# Side-chain replacements in a minibinder against a bacterial MPN domain protein

A lone phenylalanine is the only aromatic residue in this site on a bacterial MPN domain-containing protein. It shares a helical surface with a valine, two leucines and several basic residues, while nearby loops supply an asparagine and two aspartates.

Target sequence: MPASNSRDPRVEYLLSGTICKTELPRERLKHLGASALKTEELIAILLRTGTQGENVLHLAERLLRECGGLLGLARMPLTELTRVKGIGEVKAIELQTVFELSRRVNLASSEERPIIKSPADAANLLSEMSVLEQEVMRTVLLDTKNRVLAMPTVYRGSLNTTVIRVAELFREAVRQNCAALIVAHNHPSGDPSPSPEDVAVTGEIVKAGKLLDIDVLDHIVIGAGTKFVSLKERGLGF

Starting binder sequence: MLDKFPRKGRAFAAYAHLLSEDKQRQVMELRLEAVAFEGTGGEGSEERAYALHQEAFVLFKAWVEEELRARQ

This is the structural model for those sequences.
Amino acid sequence: MPASNSRDPRVEYLLSGTICKTELPRERLKHLGASALKTEELIAILLRTGTQGENVLHLAERLLRECGGLLGLARMPLTELTRVKGIGEVKAIELQTVFELSRRVNLASSEERPIIKSPADAANLLSEMSVLEQEVMRTVLLDTKNRVLAMPTVYRGSLNTTVIRVAELFREAVRQNCAALIVAHNHPSGDPSPSPEDVAVTGEIVKAGKLLDIDVLDHIVIGAGTKFVSLKERGLGF
Amino acid sequence: MLDKFPRKGRAFAAYAHLLSEDKQRQVMELRLEAVAFEGTGGEGSEERAYALHQEAFVLFKAWVEEELRARQ
Repeated sequence: MPASNSRDPRVEYLLSGTICKTELPRERLKHLGASALKTEELIAILLRTGTQGENVLHLAERLLRECGGLLGLARMPLTELTRVKGIGEVKAIELQTVFELSRRVNLASSEERPIIKSPADAANLLSEMSVLEQEVMRTVLLDTKNRVLAMPTVYRGSLNTTVIRVAELFREAVRQNCAALIVAHNHPSGDPSPSPEDVAVTGEIVKAGKLLDIDVLDHIVIGAGTKFVSLKERGLGF
Repeated sequence: MLDKFPRKGRAFAAYAHLLSEDKQRQVMELRLEAVAFEGTGGEGSEERAYALHQEAFVLFKAWVEEELRARQ
């Protein structure tokens, strides 16, 4: 008999085995389902391993904290992601792959097509644009019930009324026979404040929308993180 | 029936699927041409743009009404 007998082997096995099984993210997912896991537990499963002096769960928690939560992590550029201690190229690529697949699943489901109720809904849907290194303009094409039909990229490069061909911005909208759309572009600087060119381009887009009887509901400028500006709310170009 | 949609864009959205792909493309190109003329900004460009858009709607309406009658 152990001298203290405070460590019954069966109790110790259950504590260490049960605690390890119930606290290990993979085992928790297997037995409880993915929806029962915390965000950092899901990320820990993706990362697989920790780093020197830090187990994978602590790494996942720190990654979320340093990137500004799940949304910030999803928007992190590959080059910045690899600069996080413990996140090398392989882990960074895997993380970006997961978020891209998630976007594609959300867009592919006709039964779960997003409904846009506010400027924030549009900004959240286009959150990947916050990490692009060049200016990109996209439209969010909407049906008569404000469900998202598509989100084509309609222009790449600095916005300029002399370069933007407004008819081409509307080509997919007309082809899909959409009832309404939202225009969005990003500022790589991270500052979503609209420029005079942004306002001028918005005016031309709104004018074309009136001709086509396609409601241009807003123009969203996406900045760093979760920052954005609604030009409609500011009365700019509308 | 199309007179129920004073906003032509709503009519396009609601009824374009009744037309063949070719007819949909023809209507689309007229509408985009109207936007292109509007964007030129020259004298009379807005009037020409509206005329092209109106032509597109007249054509669309005629084709949709023909299709609806055929399905009765």

The helical binder had 72 residues, so every residue numbered above 100 here belongs to the target. All structures, and every gain, loss or neutral result, were computed estimates and not measurements. Each mutant was made from the best design so far and compared with it, and replacements were carried forward only where stated.

## 1. Glu38Leu

Glu38Leu, in binder helix 2, scored far above the starting design and was carried forward. The glutamate had rested against target Lys207 and Leu211, whereas leucine met Leu212. A nonpolar side chain probably suited this leucine pair better than a carboxylate. Elsewhere, binder Arg31 moved its hydrogen bond from the Leu212 backbone to Asn177, the Phe12 backbone also bonded to Asn177, and Glu29 lost its salt bridge to Arg171.

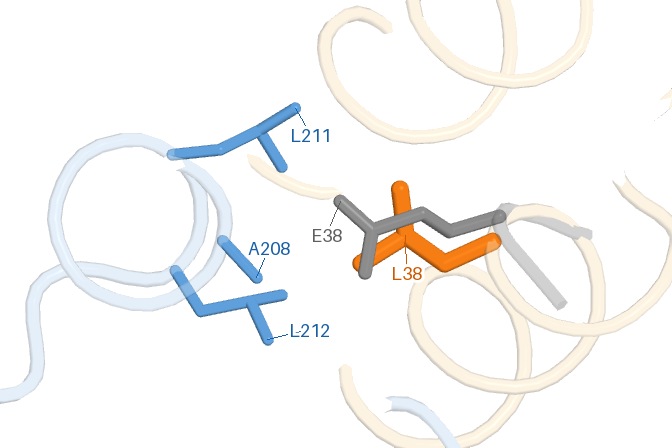
Glu38Leu near target Ala208, Leu211 and Leu212, with the old binder overlaid on the new pose, the old side chain gray, the new one orange and target residues blue. These views use one predicted model apiece and draw its polar contacts as dashes; only those that persist from model to model count as bonds in the text.

## 2. Ala34Met

Ala34Met, also in helix 2, was predicted to be deleterious. Alanine had only grazed target Leu212; methionine packed against it, and binder Arg31 regained its bond to that residue's backbone. These added contacts did not explain the decline.

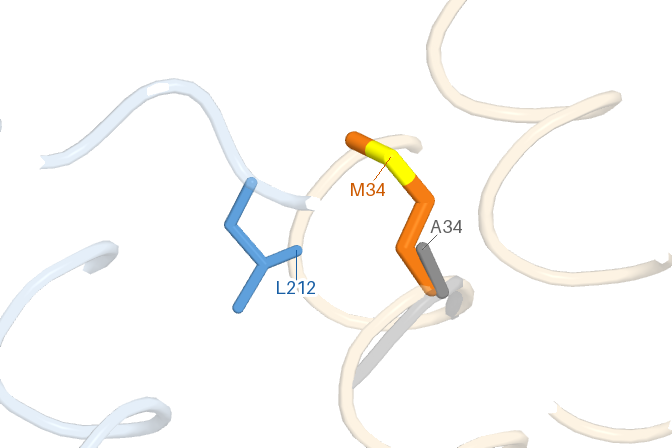
Ala34Met beside target Leu212.

## 3. Arg10Tyr, Arg31Val and Val35Ile

The mutant combining Arg10Tyr in helix 1 with Arg31Val and Val35Ile in helix 2 was expected to be a much weaker binder. Position 10 traded a salt bridge to target Asp215 and a backbone hydrogen bond to Asp213 for contact with Thr144. Val31 still touched Val174 but lost the bond to Asn177, Ile35 added Val174 to its neighbors, and the pose shifted. The lost polar contacts may have mattered, though no replacement could be singled out.

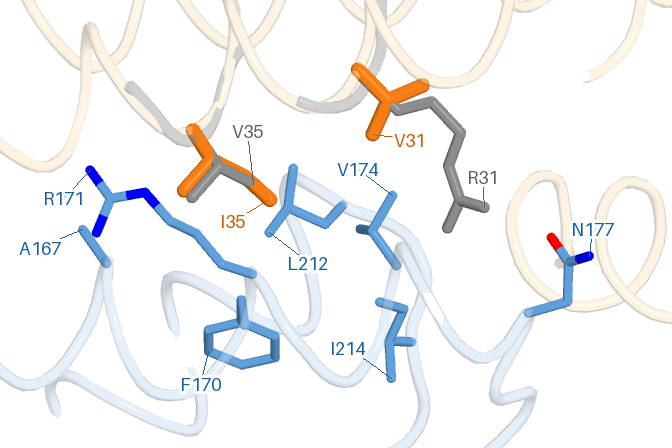
Val35Ile and Arg31Val among target residues including Phe170, Val174, Asn177 and Leu212.

## 4. Arg7Thr

The loop replacement Arg7Thr was predicted to be neutral. Neither residue held a lasting contact with the target, which probably explained the tolerance. Binder His53 gained a hydrogen bond to Asp213 without evident benefit.

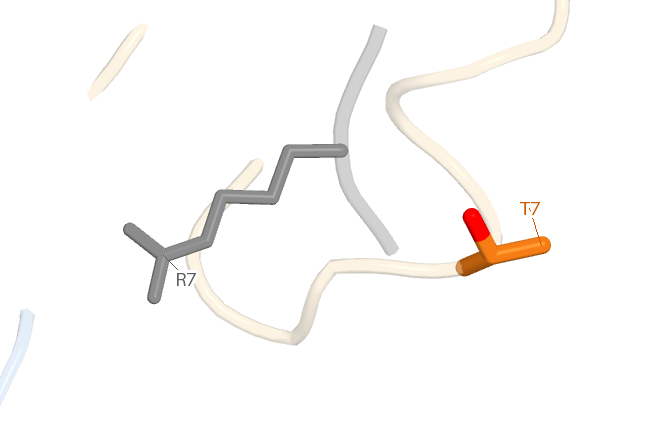
Arg7Thr, with the old binder overlaid on the new pose and no target residue near enough to draw.

## 5. His53Asp

His53Asp, in helix 3, scored about level with the best design so far. Histidine had bonded to the target's Leu211 backbone and lain against Leu212 and Asp213, while aspartate only brushed the leucines. As the pose shifted, binder Arg10 lost its salt bridge to Asp215, but Arg7 formed one with Asp213 and Lys8 bonded to the Leu211 backbone, perhaps compensating.

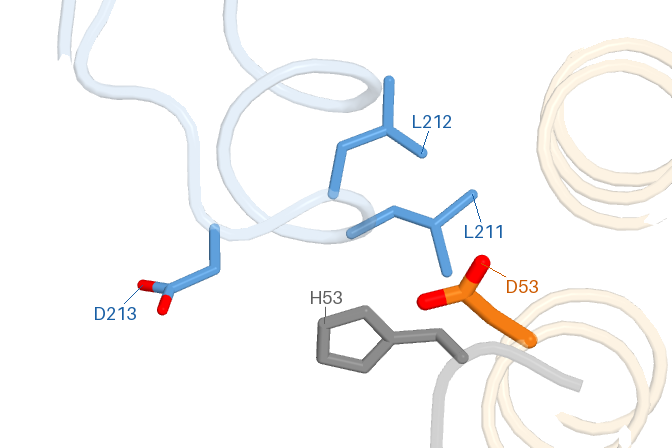
His53Asp beside target Leu211, Leu212 and Asp213.

## 6. Arg10Trp, Ala11Arg and Glu46Tyr

Together, Arg10Trp, Ala11Arg and Glu46Tyr were expected to make little difference. Trp10 kept none of arginine's steady contacts, but neighboring Arg11 took over the salt bridge to target Asp215. In helix 3, Tyr46 exchanged a salt bridge with Lys207 for packing against Lys207 and Leu211. Asp215 could apparently be reached from either helix 1 position.

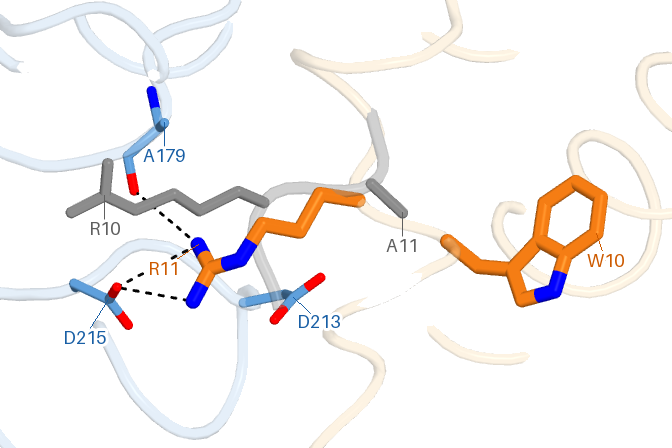
Arg10Trp and Ala11Arg near target Ala179, Asp213 and Asp215, with the old binder overlaid on the new pose.

## 7. Val35Ala

Val35Ala was expected to hurt. From helix 2, valine had reached target Ala167, Phe170, Arg171 and Leu212, of which alanine retained only Leu212. Removing two methyl groups probably left this largely hydrophobic patch underfilled.

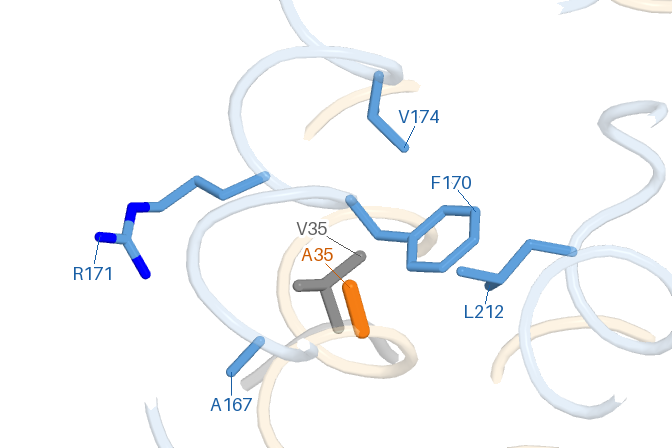
Val35Ala facing target Ala167, Phe170, Arg171, Val174 and Leu212.

## 8. Arg7Lys, Ala34Leu and Ala49Leu

With Arg7Lys, Ala34Leu and Ala49Leu, the mutant scored below the best design so far. Leu34 pressed against target Leu212, but neither Lys7 nor Leu49 in helix 3 found a steady partner. Binder Glu46 lost its salt bridge to Lys207, and His53 came away from Leu212. The result echoed Ala34Met, although position 34 was not isolated here.

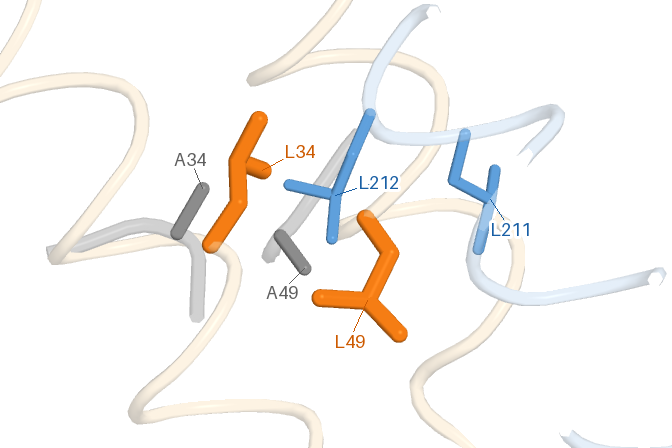
Ala34Leu and Ala49Leu near target Leu211 and Leu212.

## 9. Arg7Leu, Phe12Trp and Ala13Gly

Arg7Leu, Phe12Trp and Ala13Gly were jointly predicted to be deleterious. The binder adopted a different pose, in which Trp12 lay against target Asn177 without the former backbone hydrogen bond. Gly13 lost alanine's contact with Ala179, and position 7 stayed unengaged. Glycine may also have loosened helix 1, but the effects could not be separated.

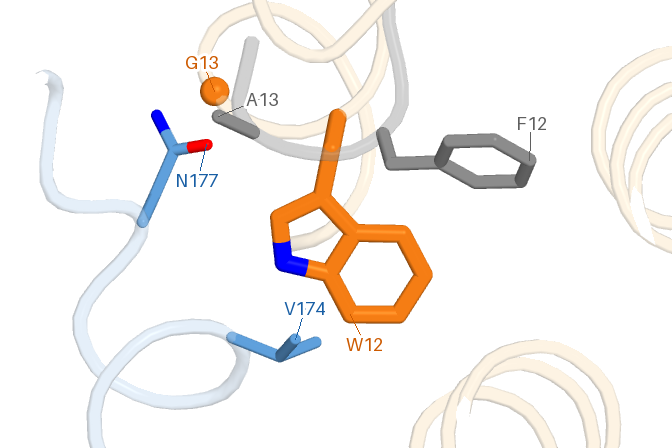
Phe12Trp and Ala13Gly near target Val174 and Asn177, with the old binder overlaid on the new pose.

## 10. Arg10Val, Ala11Asn and His53Phe

The Arg10Val, Ala11Asn and His53Phe mutant was expected to be a weaker binder. Positions 10 and 11 both lost backbone hydrogen bonds to target Asp213, and the Asp215 salt bridge disappeared. Phe53 packed along Leu211, Leu212 and Asp213 without histidine's hydrogen bond. Unlike mutant 6, this one offered Asp215 no substitute arginine, which may have contributed.

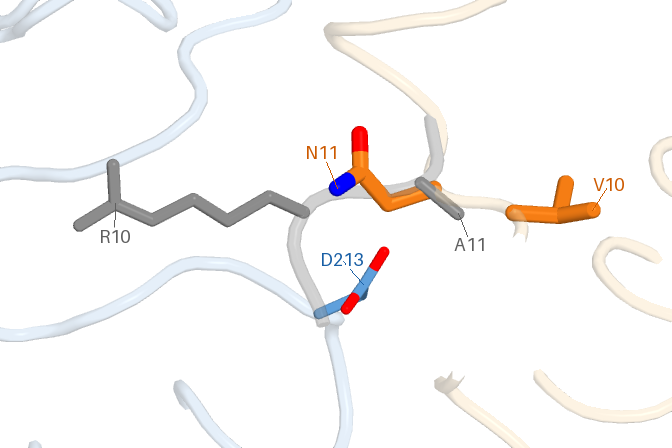
Arg10Val and Ala11Asn near target Asp213, with the old binder overlaid on the new pose.

## 11. Glu46Gly

Glu46Gly was expected neither to help nor to hurt. Glutamate had formed a salt bridge with target Lys207 but also sat near the like-charged Glu204. Glycine, which only skimmed Leu211, removed both attraction and repulsion, and the two may have roughly cancelled.

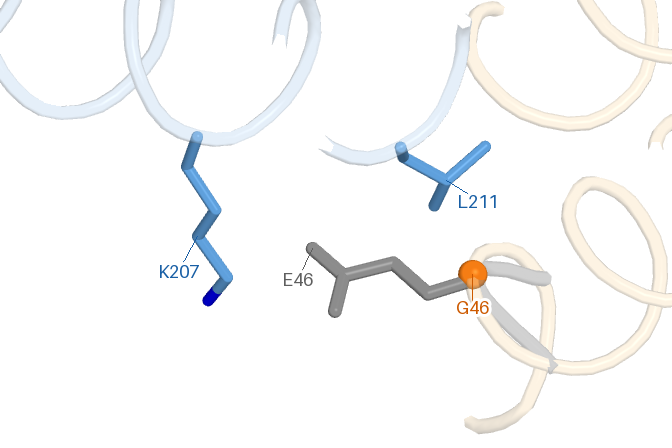
Glu46Gly near target Lys207 and Leu211.

## 12. Phe12Arg, Ala13Ser and Leu32Glu

Phe12Arg, Ala13Ser and Leu32Glu together scored far below the best design so far. Each new residue found a polar partner: Arg12 bonded to target Asn177, Ser13 to its backbone, and Glu32 paired with Arg175. However, Leu32 in helix 2 had covered Arg171, Val174 and Arg175, and Ala13 had touched Ala179. The new bonds probably could not repay that lost packing, and binder Arg31 also lost its bond to Asn177.

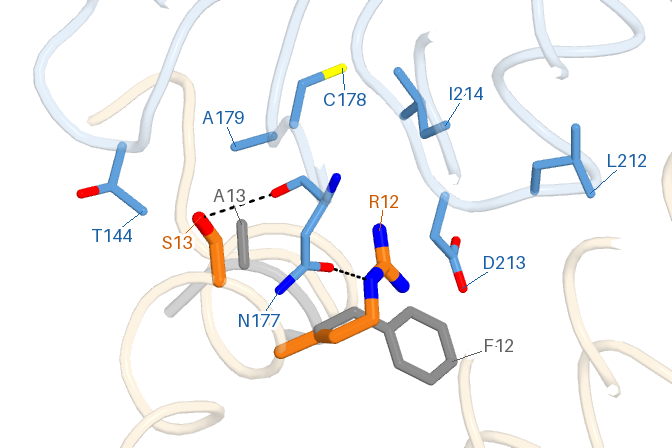
Phe12Arg and Ala13Ser near target residues including Asn177, Cys178 and Ala179.

## 13. Arg7Thr, Tyr50Lys and His53Ile

The combination of Arg7Thr, Tyr50Lys and His53Ile was predicted to be beneficial, and all three were carried forward. In helix 3, Lys50 preserved tyrosine's contact with target Leu211, while Ile53 kept Leu212 but gave up Asp213 and the bond to the Leu211 backbone. Asp213 instead met Thr7 and gained a salt bridge and backbone hydrogen bond from binder Lys8. Arg7Thr alone had been neutral, suggesting that the gain needed at least one helix 3 replacement.

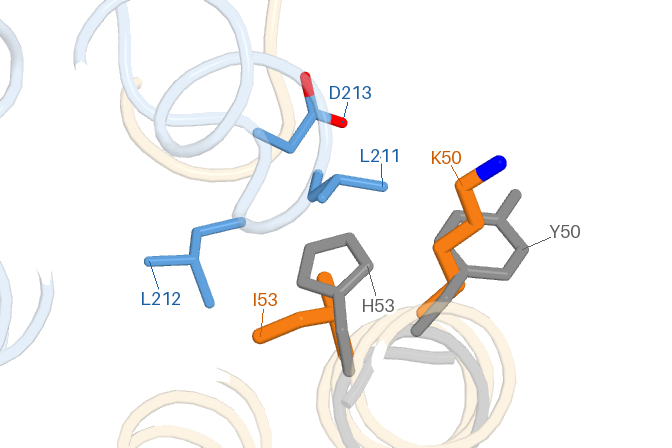
His53Ile and Tyr50Lys beside target Leu211, Leu212 and Asp213.

## 14. Arg31Leu

Arg31Leu was expected to hurt severely. Arginine had lain against target Val174 while hydrogen bonding to Asn177. The mutant could not be placed reliably on the target, so its contacts were unknown. Like valine in mutant 3, leucine lacked the long reach and polar tip that this position seemed to need.

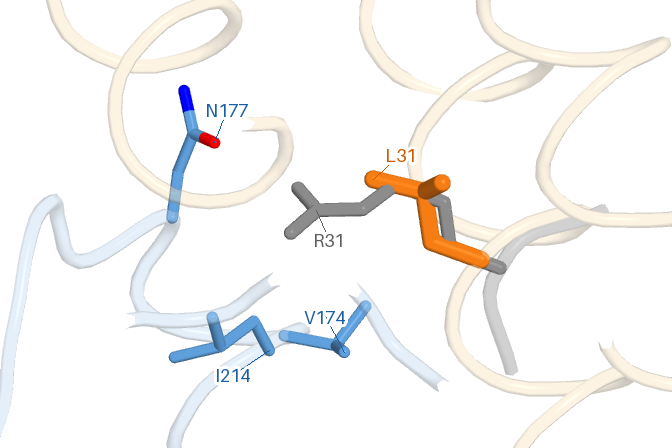
Arg31Leu overlaid on the earlier design's pose, near target Val174, Asn177 and Ile214.

## 15. Ala34Trp

Ala34Trp was predicted to be strongly deleterious. Tryptophan leaned on target Leu212, which alanine had scarcely reached, so the contacts gave no clear cause. With methionine and leucine also appearing in poorer mutants, position 34 seemed to tolerate little bulk.

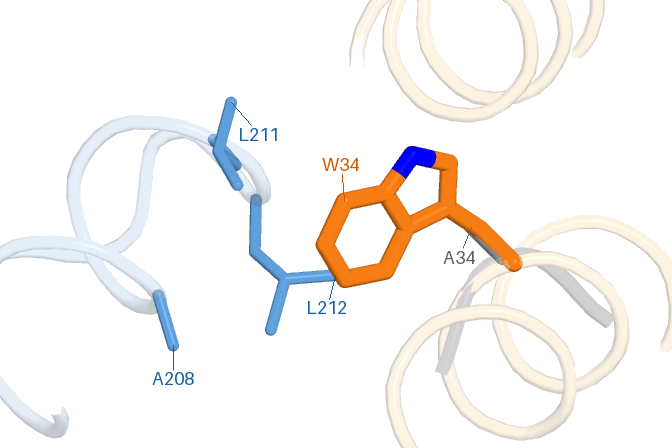
Ala34Trp near target Ala208, Leu211 and Leu212.

## 16. Lys8Arg, Val35Ala and Ala51Arg

Lys8Arg, Val35Ala and Ala51Arg gave a mutant that scored below the best design so far. Arg8 kept the salt bridge to target Asp213 but lost the backbone hydrogen bond, and position 51 remained out of steady contact. Ala35 again gave up Ala167, Phe170 and Arg171, a plausible cause given its effect alone in mutant 7.

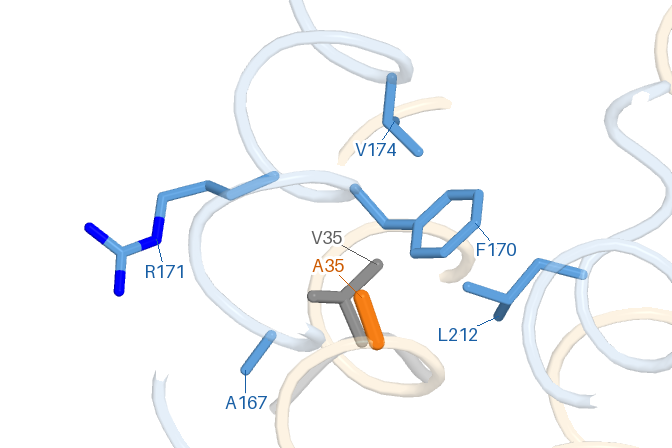
Val35Ala with target Ala167, Phe170, Arg171, Val174 and Leu212.

## 17. Lys8Glu, Ala14Met and Leu32Arg

Carrying Lys8Glu, Ala14Met and Leu32Arg, this mutant was expected to be a far weaker binder. Glu8 brought a like charge toward target Asp213 and lost lysine's bonds to it, while Met14, like alanine, hardly reached Thr144. Arg32 merely grazed Val174, no longer covering Arg171 or Arg175. Either charge mismatch could have contributed, as could the lost packing.

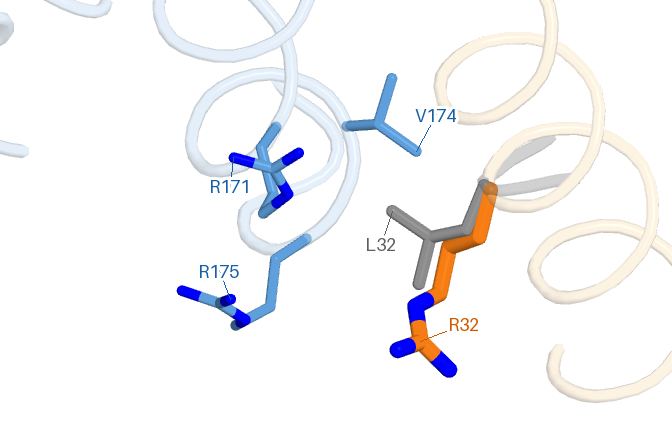
Leu32Arg facing target Arg171, Val174 and Arg175.

## 18. Ala16Asp

Ala16Asp, in helix 1, was predicted to be neutral. Aspartate formed a hydrogen bond with target Asn177, which alanine had only brushed. The cost of drawing a carboxylate partly out of water may have offset that bond.

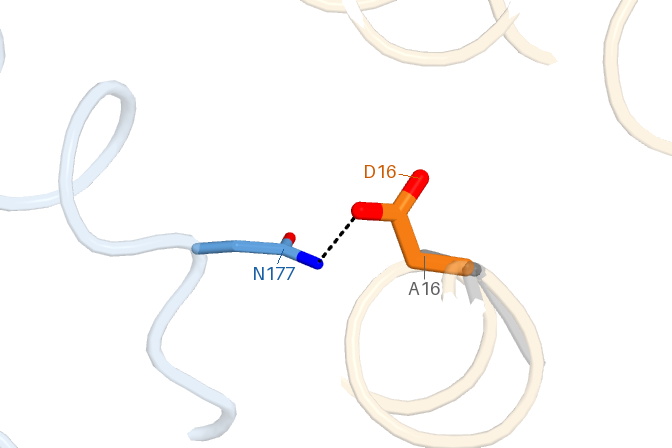
Ala16Asp beside target Asn177.

## What this target wants from a binder

The best design overall was mutant 13, carrying Arg7Thr, Glu38Leu, Tyr50Lys and His53Ile. It scored far above the start, with a confidently predicted interface.

Final binder sequence: MLDKFPTKGRAFAAYAHLLSEDKQRQVMELRLEAVAFLGTGGEGSEERAKALIQEAFVLFKAWVEEELRARQ

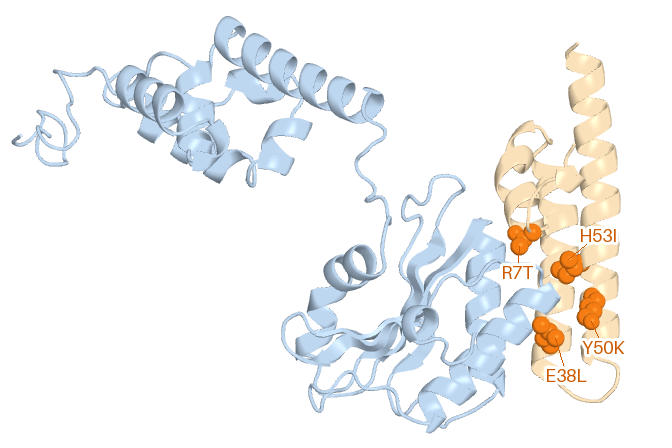
The final complex, with the target pale blue, the binder pale orange and side chains that differ from the start as orange spheres.

The predictions favored a nonpolar face on binder helix 2: Leu32 across target Val174 and its neighboring arginines, Val35 against Phe170, and Leu38 against Ala208, Leu211 and Leu212. Beside that face they favored Arg31, which combined packing with a hydrogen bond to Asn177. In helix 1, positive side chains such as Lys8 and Arg10 appeared to suit target Asp213 and Asp215, although that evidence came from combined replacements. Binder positions 7, 16, 46 and 53 were more forgiving.

The predictions disfavored bulk at position 34, alanine at 35, glutamate at 38 and a shorter nonpolar residue at 31. Mutants that included either charge at 32, or an acid at 8, also fared badly. An added contact was no assurance of a better prediction, particularly when a polar bond came at the expense of hydrophobic packing.